# A nanobody against a GAF domain-containing protein

The target is a GAF domain-containing protein from Ammoniphilus.

Target sequence: MSMAADIVTLELIAAVHQVTEVDQTTYDHLVHRLQNQVAHFDWVGIYLLDSLNEYDLKASSGDQMPESIARKAILQVPITSSCEEVLGRITVTSKTAIAFDESDYTSLEALAYEIGKKVEQSLKNHQ

Starting nanobody, numbered sequentially: QVQLQQSGGGLVQAGGSLRLSCAASGRTTSAYAVGWFRQAPGKEREFVGGIFLVLPSTTYADSVRGRFTISRDDAKATVYLQMNSLKPEDTAVYYCATSLFGLIGEDPETYDIWGQGTQVTVSS

Structure prediction before any mutation:
Amino acid sequence: MSMAADIVTLELIAAVHQVTEVDQTTYDHLVHRLQNQVAHFDWVGIYLLDSLNEYDLKASSGDQMPESIARKAILQVPITSSCEEVLGRITVTSKTAIAFDESDYTSLEALAYEIGKKVEQSLKNHQ
Amino acid sequence: QVQLQQSGGGLVQAGGSLRLSCAASGRTTSAYAVGWFRQAPGKEREFVGGIFLVLPSTTYADSVRGRFTISRDDAKATVYLQMNSLKPEDTAVYYCATSLFGLIGEDPETYDIWGQGTQVTVSS
């Protein structure tokens, strides 16, 4: 279990609760904090589904996703609505081959759930 | 209790195509990702590519990118590896494996359950 991931995601959940909508500044903050504070998170990306049901990269912690050869492990969690519809995903990569554990997954899943609630509410507000 | 049954290998001429199948049986609801590996004689297992099942997306090793495609058929609980433009250096035993929580990695220890392997032989 990564104690840093648990702590970082709790702080970020609190930050997500403080905003009315998750805007670009918030997405950028989330990915950079995850990458900077969790030692084995080498690249972090947040994707949302667009109107064509294609994943759109909203924010990333680096200029581009590492080449598949340069990355050793990939972890993904869904961003979901209150009725469990997929709205997006968080993708994390590591240069360390055995980097991630179940605690990393469940911590990111908790953060993704809170992001999903805000995204869902934002969609309703702009109808 | 998840089991992976592989099929589809064999002998093919260089430039040809094969499709490998990896069928899941048993309690498959906890499978989140499938990886493909290959092992040529005298070499270590090499990551070929993977697919996330809950959040569909694929990734490939550079040596096969553009030639191999991973897809799925949820109705049959089966993942496919379509191999096109085969070369003699693609000759190997191919394995599928599954990760139980949304994880794809090049290291075989990433995966919890493995298929039995299928031989692919590409003649020149």

All structures and binding outcomes here are computed predictions, not measurements.

## The loops along the target's strand

Problem: The binder's Gly105, in CDR3, just grazes target Lys72 and Ala73. Is G105I a good idea or a bad one?

Solution: A bad one. Predicted binding drops sharply, so glycine stays. The mutant has no reliable bound structure; perhaps a branched side chain crowds the target or prevents a backbone shape that glycine allows.

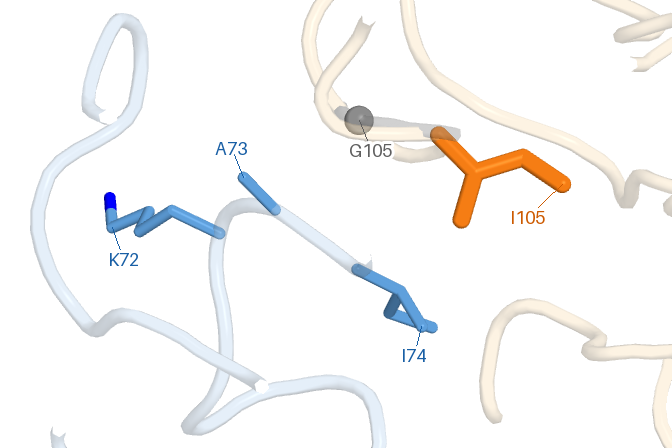
G105I laid onto the earlier pose near target Lys72, Ala73 and Ile74, with the old side chain gray, the new one orange and the target blue. Each close-up shows one of several predicted models, with close polar atoms joined by dashes; the text goes by what most predictions agree on, which may be fewer bonds.

Problem: In CDR2, Leu55 lies against target Gln76, Val77, Pro78 and Arg89, and makes a backbone hydrogen bond to Gln76. Would switching to L55F improve the working design?

Solution: No, it is a predicted setback and is dropped. The mutant cannot be placed with confidence. The larger ring may not fit the loop as it stands.

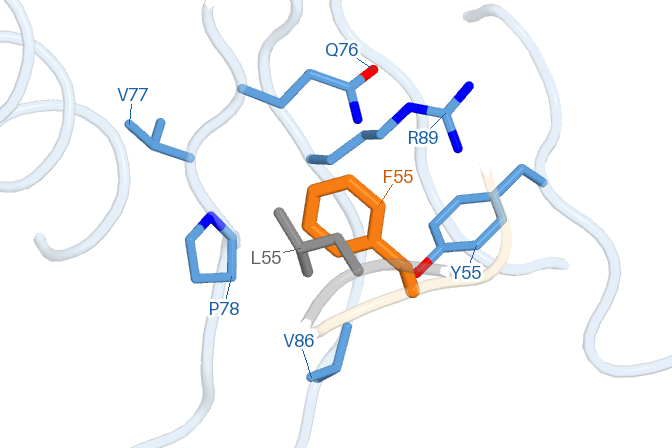
L55F near target Gln76, Pro78 and Arg89.

Problem: In CDR3, Glu106 meets target Lys72 through a backbone hydrogen bond, packing and a salt bridge, while Asp107 rests on target Ile98. Is E106Q + D107Y worth making?

Solution: Probably not, as binding is predicted to fall. The pose becomes uncertain, and neither replacement can be blamed alone.

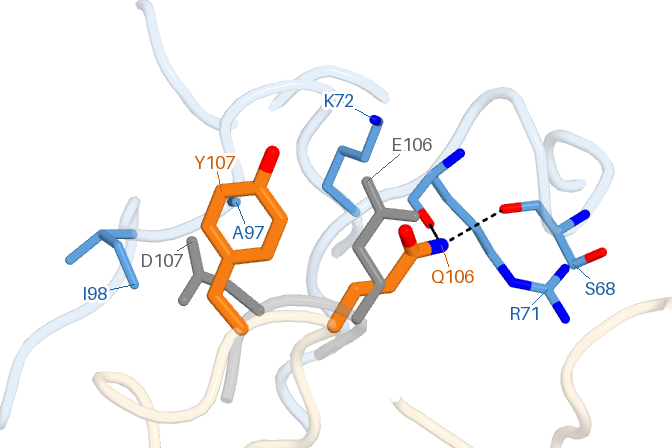
E106Q + D107Y near target Lys72 and Ile98.

Problem: Glu109 of the binder's CDR3 only brushes target Ile98. Is E109Q bad news?

Solution: Neither good nor bad: predicted binding holds, and glutamate stays. Glutamine is just as peripheral, suggesting the charge matters little. Elsewhere, binder Ser57 loses its hydrogen bond to target Gln76.

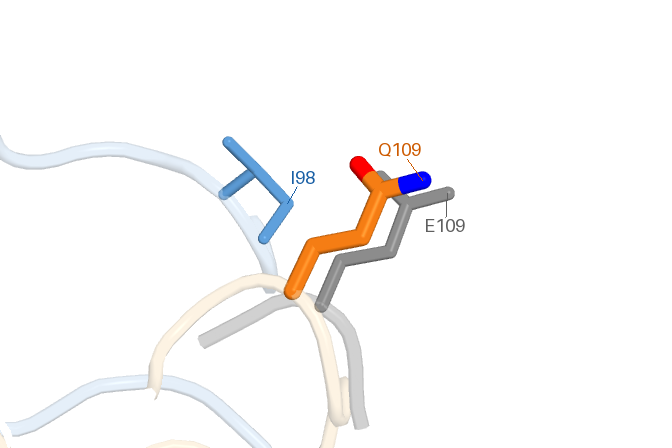
E109Q beside target Ile98.

Problem: Phe52, in CDR2, sits against target Ile74 and Gln76. Does F52V bind worse than the working design?

Solution: Yes, far worse in the prediction, and it is discarded. No dependable pose emerges. Valine is hydrophobic but probably too short to cover what the ring covers.

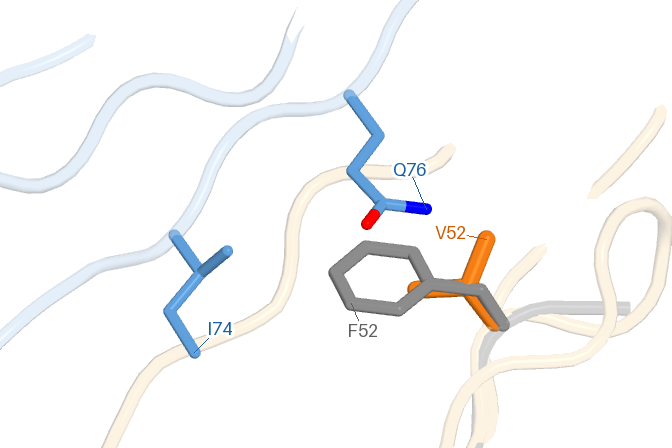
F52V laid onto the earlier pose by target Ile74 and Gln76.

Problem: Binder Glu106 still pairs with target Lys72 by both backbone and charge. E106T: good idea or bad?

Solution: Good. Predicted affinity rises, and this becomes the working design. Threonine gives up the salt bridge but retains the backbone bond and packing, while binder Phe101 gains contact with target Leu75. The charge pair appears dispensable.

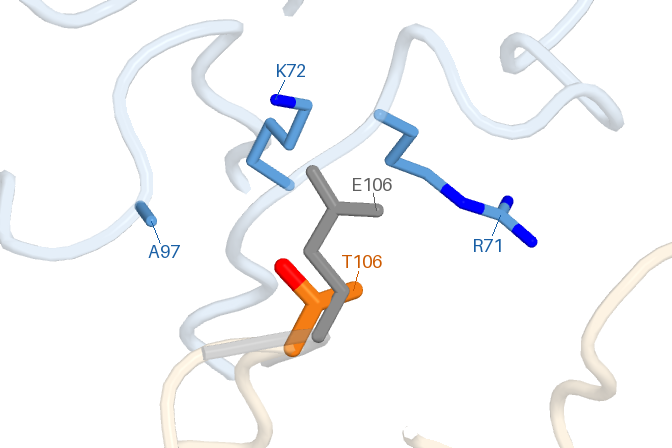
E106T beside target Arg71, Lys72 and Ala97.

Problem: Would exchanging the binder's ring over target Ile74 and Gln76, through F52R, be an improvement?

Solution: No, a large setback is predicted, so Phe52 remains. Again there is no trustworthy pose. Arginine has length, but a flexible, charged chain is probably a poor substitute for a flat, nonpolar face.

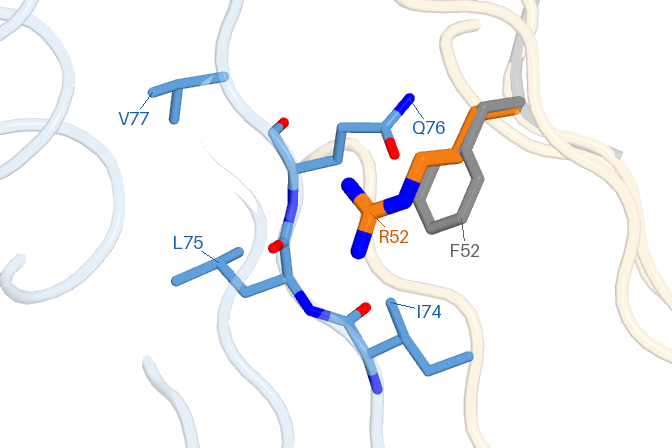
F52R laid onto the earlier pose along target Ile74 to Val77.

Problem: Leu103, in CDR3, nestles against target Leu75 and Phe100. Is L103M worthwhile?

Solution: Probably not; predicted binding declines, and leucine is kept. Methionine also reaches target Asp101, but binder Phe101 loses target Leu75 and Asp101, and binder Leu55 loses target Val86. The longer chain may unsettle neighboring packing.

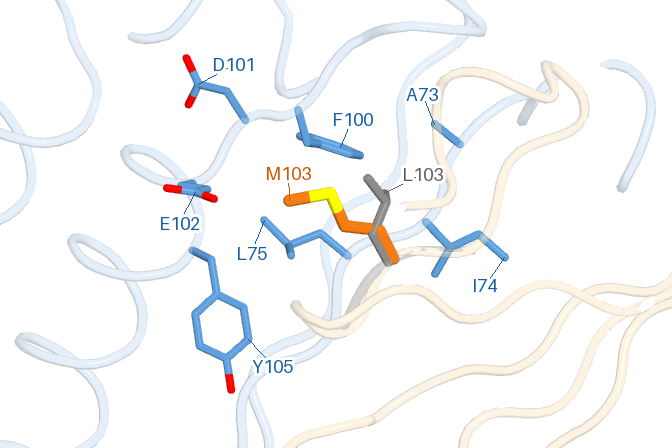
L103M among target Leu75, Phe100 and Asp101.

## The CDR2 loop

Problem: Binder Ser57 starts out hydrogen-bonded to target Gln76. Is S57D bad news?

Solution: No, it is predicted to be good news and is carried forward. Aspartate forms a salt bridge with target Arg89, so a negative charge likely suits this spot.

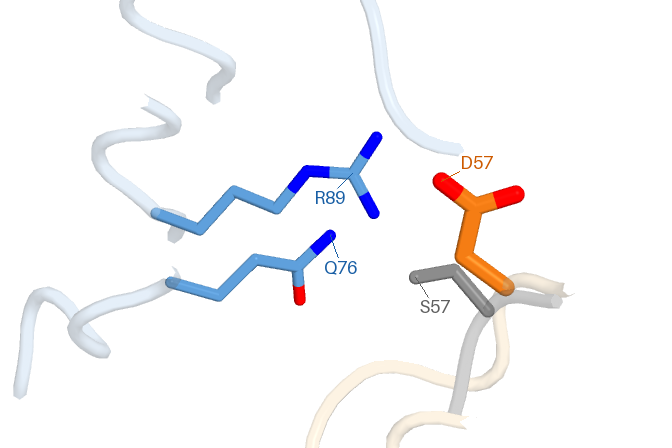
S57D near target Gln76 and Arg89.

Problem: Binder Leu55 now lies against target Gln76, Pro78, Val86 and Arg89, while Pro56 has no consistent contact. Does L55F + P56G bind worse?

Solution: No, it is predicted to bind better, and both replacements are adopted. Phenylalanine keeps Gln76, Pro78 and Arg89 and trades Val86 for target Tyr55; glycine makes no lasting contact. Since L55F alone fared worse, a more flexible loop may let the ring settle. However, Asp57 and Thr106 have also arrived since then, so glycine's role is not isolated.

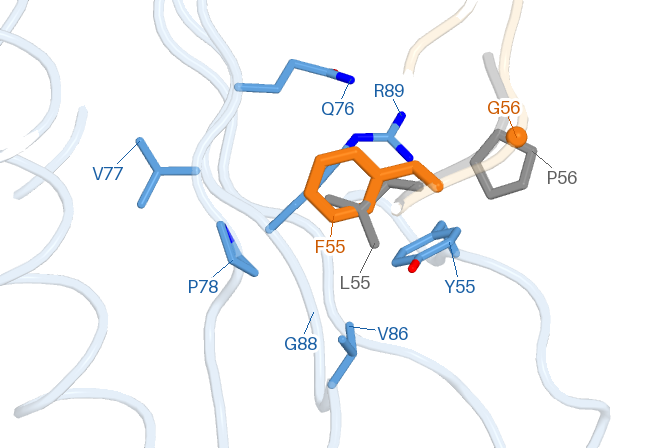
L55F + P56G near target Tyr55, Gln76, Pro78 and Arg89.

Problem: Binder Val54 skims target Pro78 and Val86, and Ser99 in CDR3 has no regular target contact. Is V54L + S99V a good idea or a bad one?

Solution: A good one: computed affinity rises, and the pair joins the working design. Leucine packs against both nonpolar residues, while Val99 stays off the target. The extra reach is a plausible cause, though Val99 could help by shaping its loop.

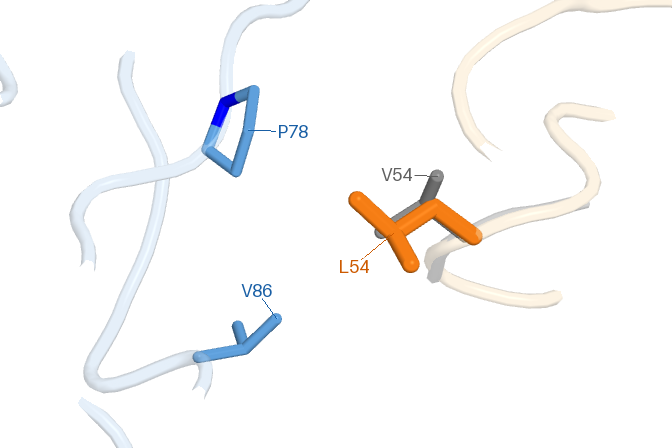
V54L beside target Pro78 and Val86.

## CDR3 and its neighbors

Problem: Binder Asp57 now hydrogen-bonds to target Gln76, and Gly102 pairs with that residue backbone to backbone. Would D57S + G102R improve the working design?

Solution: No, it is a major predicted setback and is rejected. Both bonds survive. Arginine adds contact with target Pro78 and a hydrogen bond to target Tyr105, and binder Arg65 bonds to target Ser68. These gains do not explain the decline; losing aspartate's charge, straining the glycine site, or both could contribute.

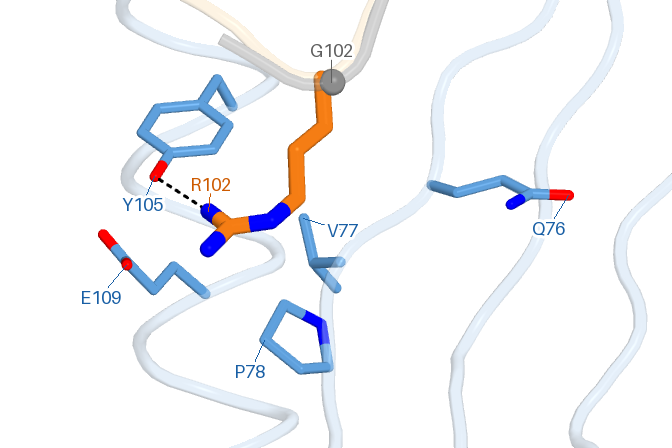
G102R near target Gln76, Pro78 and Tyr105.

Problem: Binder Phe101 spans target Leu75, Asp101, Glu102 and Tyr105. Is F101N worth it?

Solution: Probably not, since weaker binding is expected, and the ring stays. Asparagine retains only Tyr105, apparently being too small and polar to cover this patch.

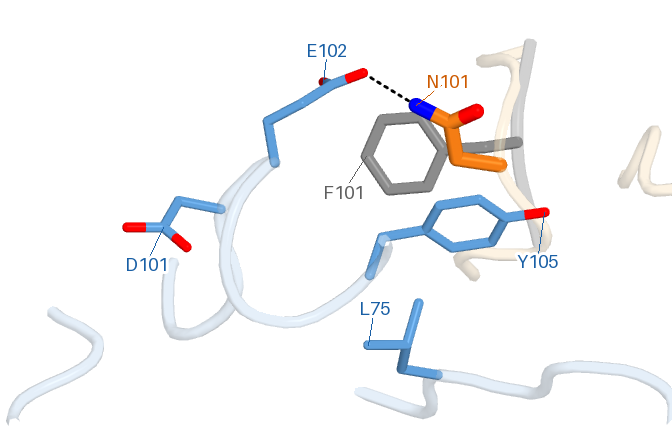
F101N near target Leu75, Asp101, Glu102 and Tyr105.

Problem: Binder Leu103 still rests on target Leu75 and Phe100. Is L103G bad news?

Solution: Yes, very bad news for predicted binding, so leucine remains. Glycine merely grazes target Ile74 and Leu75. Binder Phe101 loses target Leu75 and Asp101, and Thr106 loses a hydrogen bond to the target's Lys72 backbone. New contacts from binder Arg65 to target Ser68 and Asp107 to target Ala97 do not compensate. Leucine probably anchors the surrounding loop.

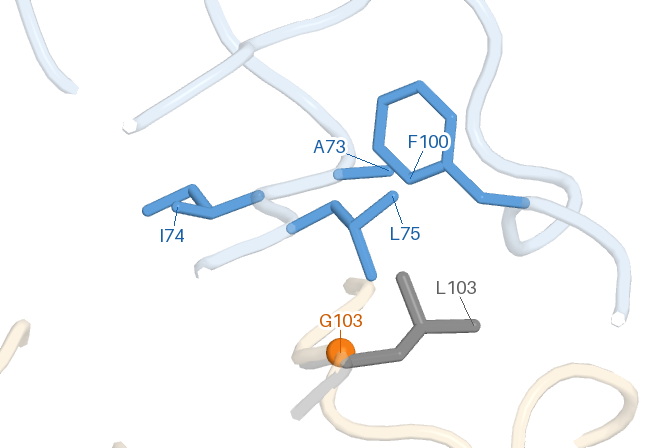
L103G near target Ile74, Leu75 and Phe100.

Problem: Binder Glu109 remains at the fringe, by target Ile98. Does E109D bind worse?

Solution: No, it is modelled to bind about the same and is not adopted. Aspartate hardly meets Ile98 either, so length seems to matter as little as charge did.

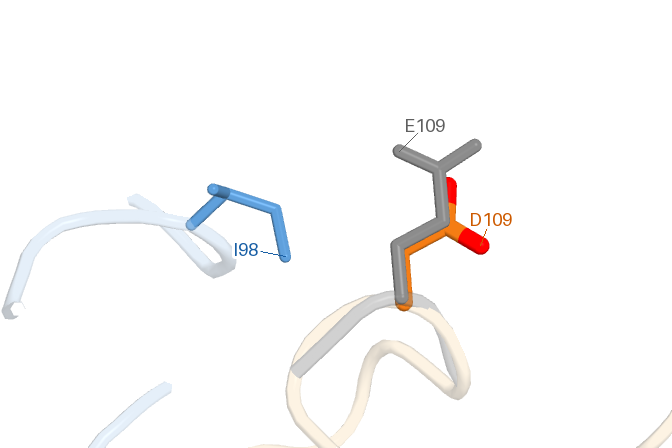
E109D beside target Ile98.

Problem: Binder Gly102 holds target Gln76 through its backbone. G102T alone: good idea or bad?

Solution: Bad; predicted binding drops, and glycine is retained. Threonine keeps that bond and adds another to the Gln76 backbone, so the contacts do not account for the loss. The loop may need glycine's small size or conformational freedom.

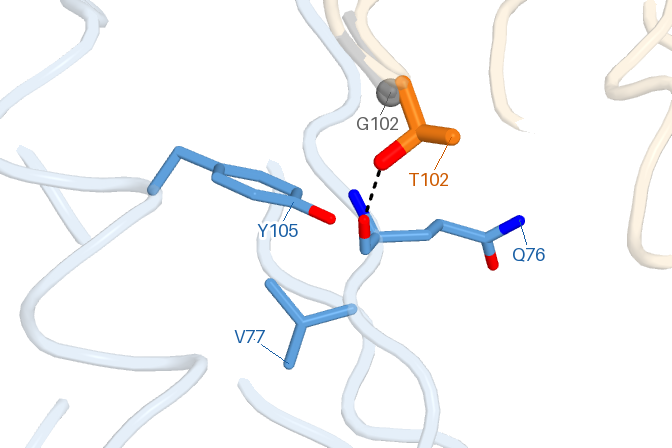
G102T near target Gln76, Val77 and Tyr105.

Problem: Binder Leu54 covers target Pro78 and Val86, and Leu103 covers target Leu75 and Phe100. Would L54T + L103F be an improvement?

Solution: No, a setback is predicted, and both leucines stay. Threonine loses Val86. Phenylalanine adds target Asp101 and Tyr105, and binder Asp107 gains target Ala97. However, binder Phe101 loses target Leu75 and Asp101, and Thr59 loses its hydrogen bond to target Arg71. Crowding at 103 would echo the methionine mutant, but either replacement could be responsible.

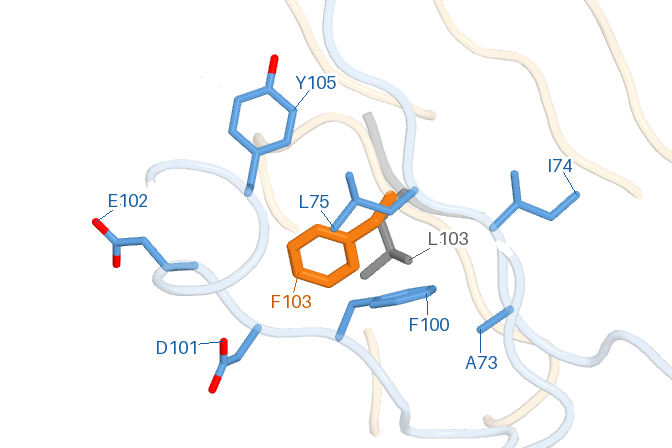
L103F among target Leu75, Phe100, Asp101 and Tyr105.

Problem: Binder Thr106 packs against target Lys72 and makes two hydrogen bonds to its backbone. Is T106E worth it?

Solution: Not for binding: little change is expected, so threonine stays. Glutamate trades one hydrogen bond for the salt bridge, and binder Arg65 bonds to target Ser68. Threonine's earlier advantage thus seems to depend on the rest of the design.

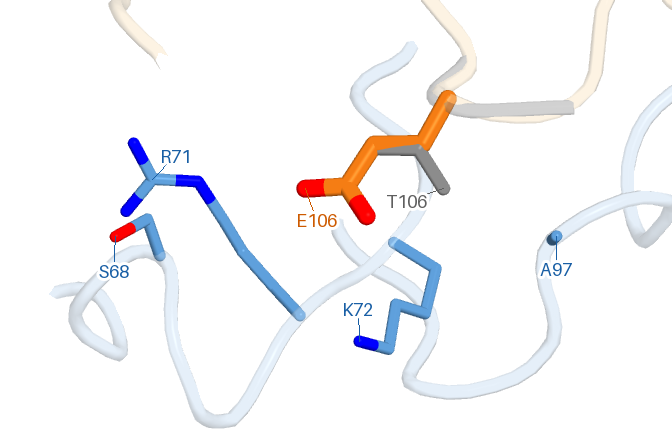
T106E near target Ser68, Arg71 and Lys72.

## What this target wants

The best design carries V54L + L55F + P56G + S57D + S99V + E106T. It is predicted to bind far better than the starting nanobody, with a confidently modelled interface.

Final sequence: QVQLQQSGGGLVQAGGSLRLSCAASGRTTSAYAVGWFRQAPGKEREFVGGIFLLFGDTTYADSVRGRFTISRDDAKATVYLQMNSLKPEDTAVYYCATVLFGLIGTDPETYDIWGQGTQVTVSS

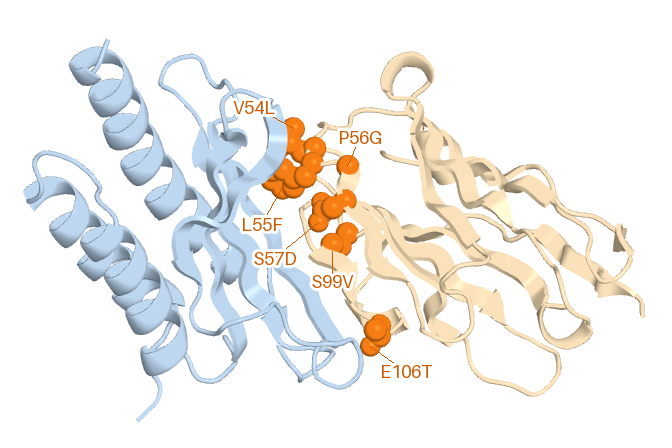
The final complex, with the target pale blue, the binder pale orange and the side chains that differ from the start as orange spheres.

The predictions favor a CDR3 whose backbone pairs with the target's strand: binder Gly102 with Gln76, Ile104 with Ile74, and Thr106 with Lys72. Glycine is preferred at binder positions 102 and 105. Beside this pairing, binder Phe101 covers target Leu75 and the region from Asp101 to Tyr105, while Leu103 fits target Leu75 and Phe100 better than methionine or glycine does.

In CDR2, they favor aromatic Phe52 over target Ile74 and Gln76, and acidic Asp57 near target Gln76 and Arg89. Leu54 and Phe55 add nonpolar packing around target Pro78, though they gain only as tested, alongside Val99 and Gly56 respectively.

Binder position 109 tolerates the similar residues tried, and 106 accepts threonine or glutamate in the final setting. The predictions argue against shrinking the hydrophobic anchors at 52, 101 and 103, placing a positive charge at 52, or adding bulk at 102 and 105, even where a larger side chain offers an extra hydrogen bond.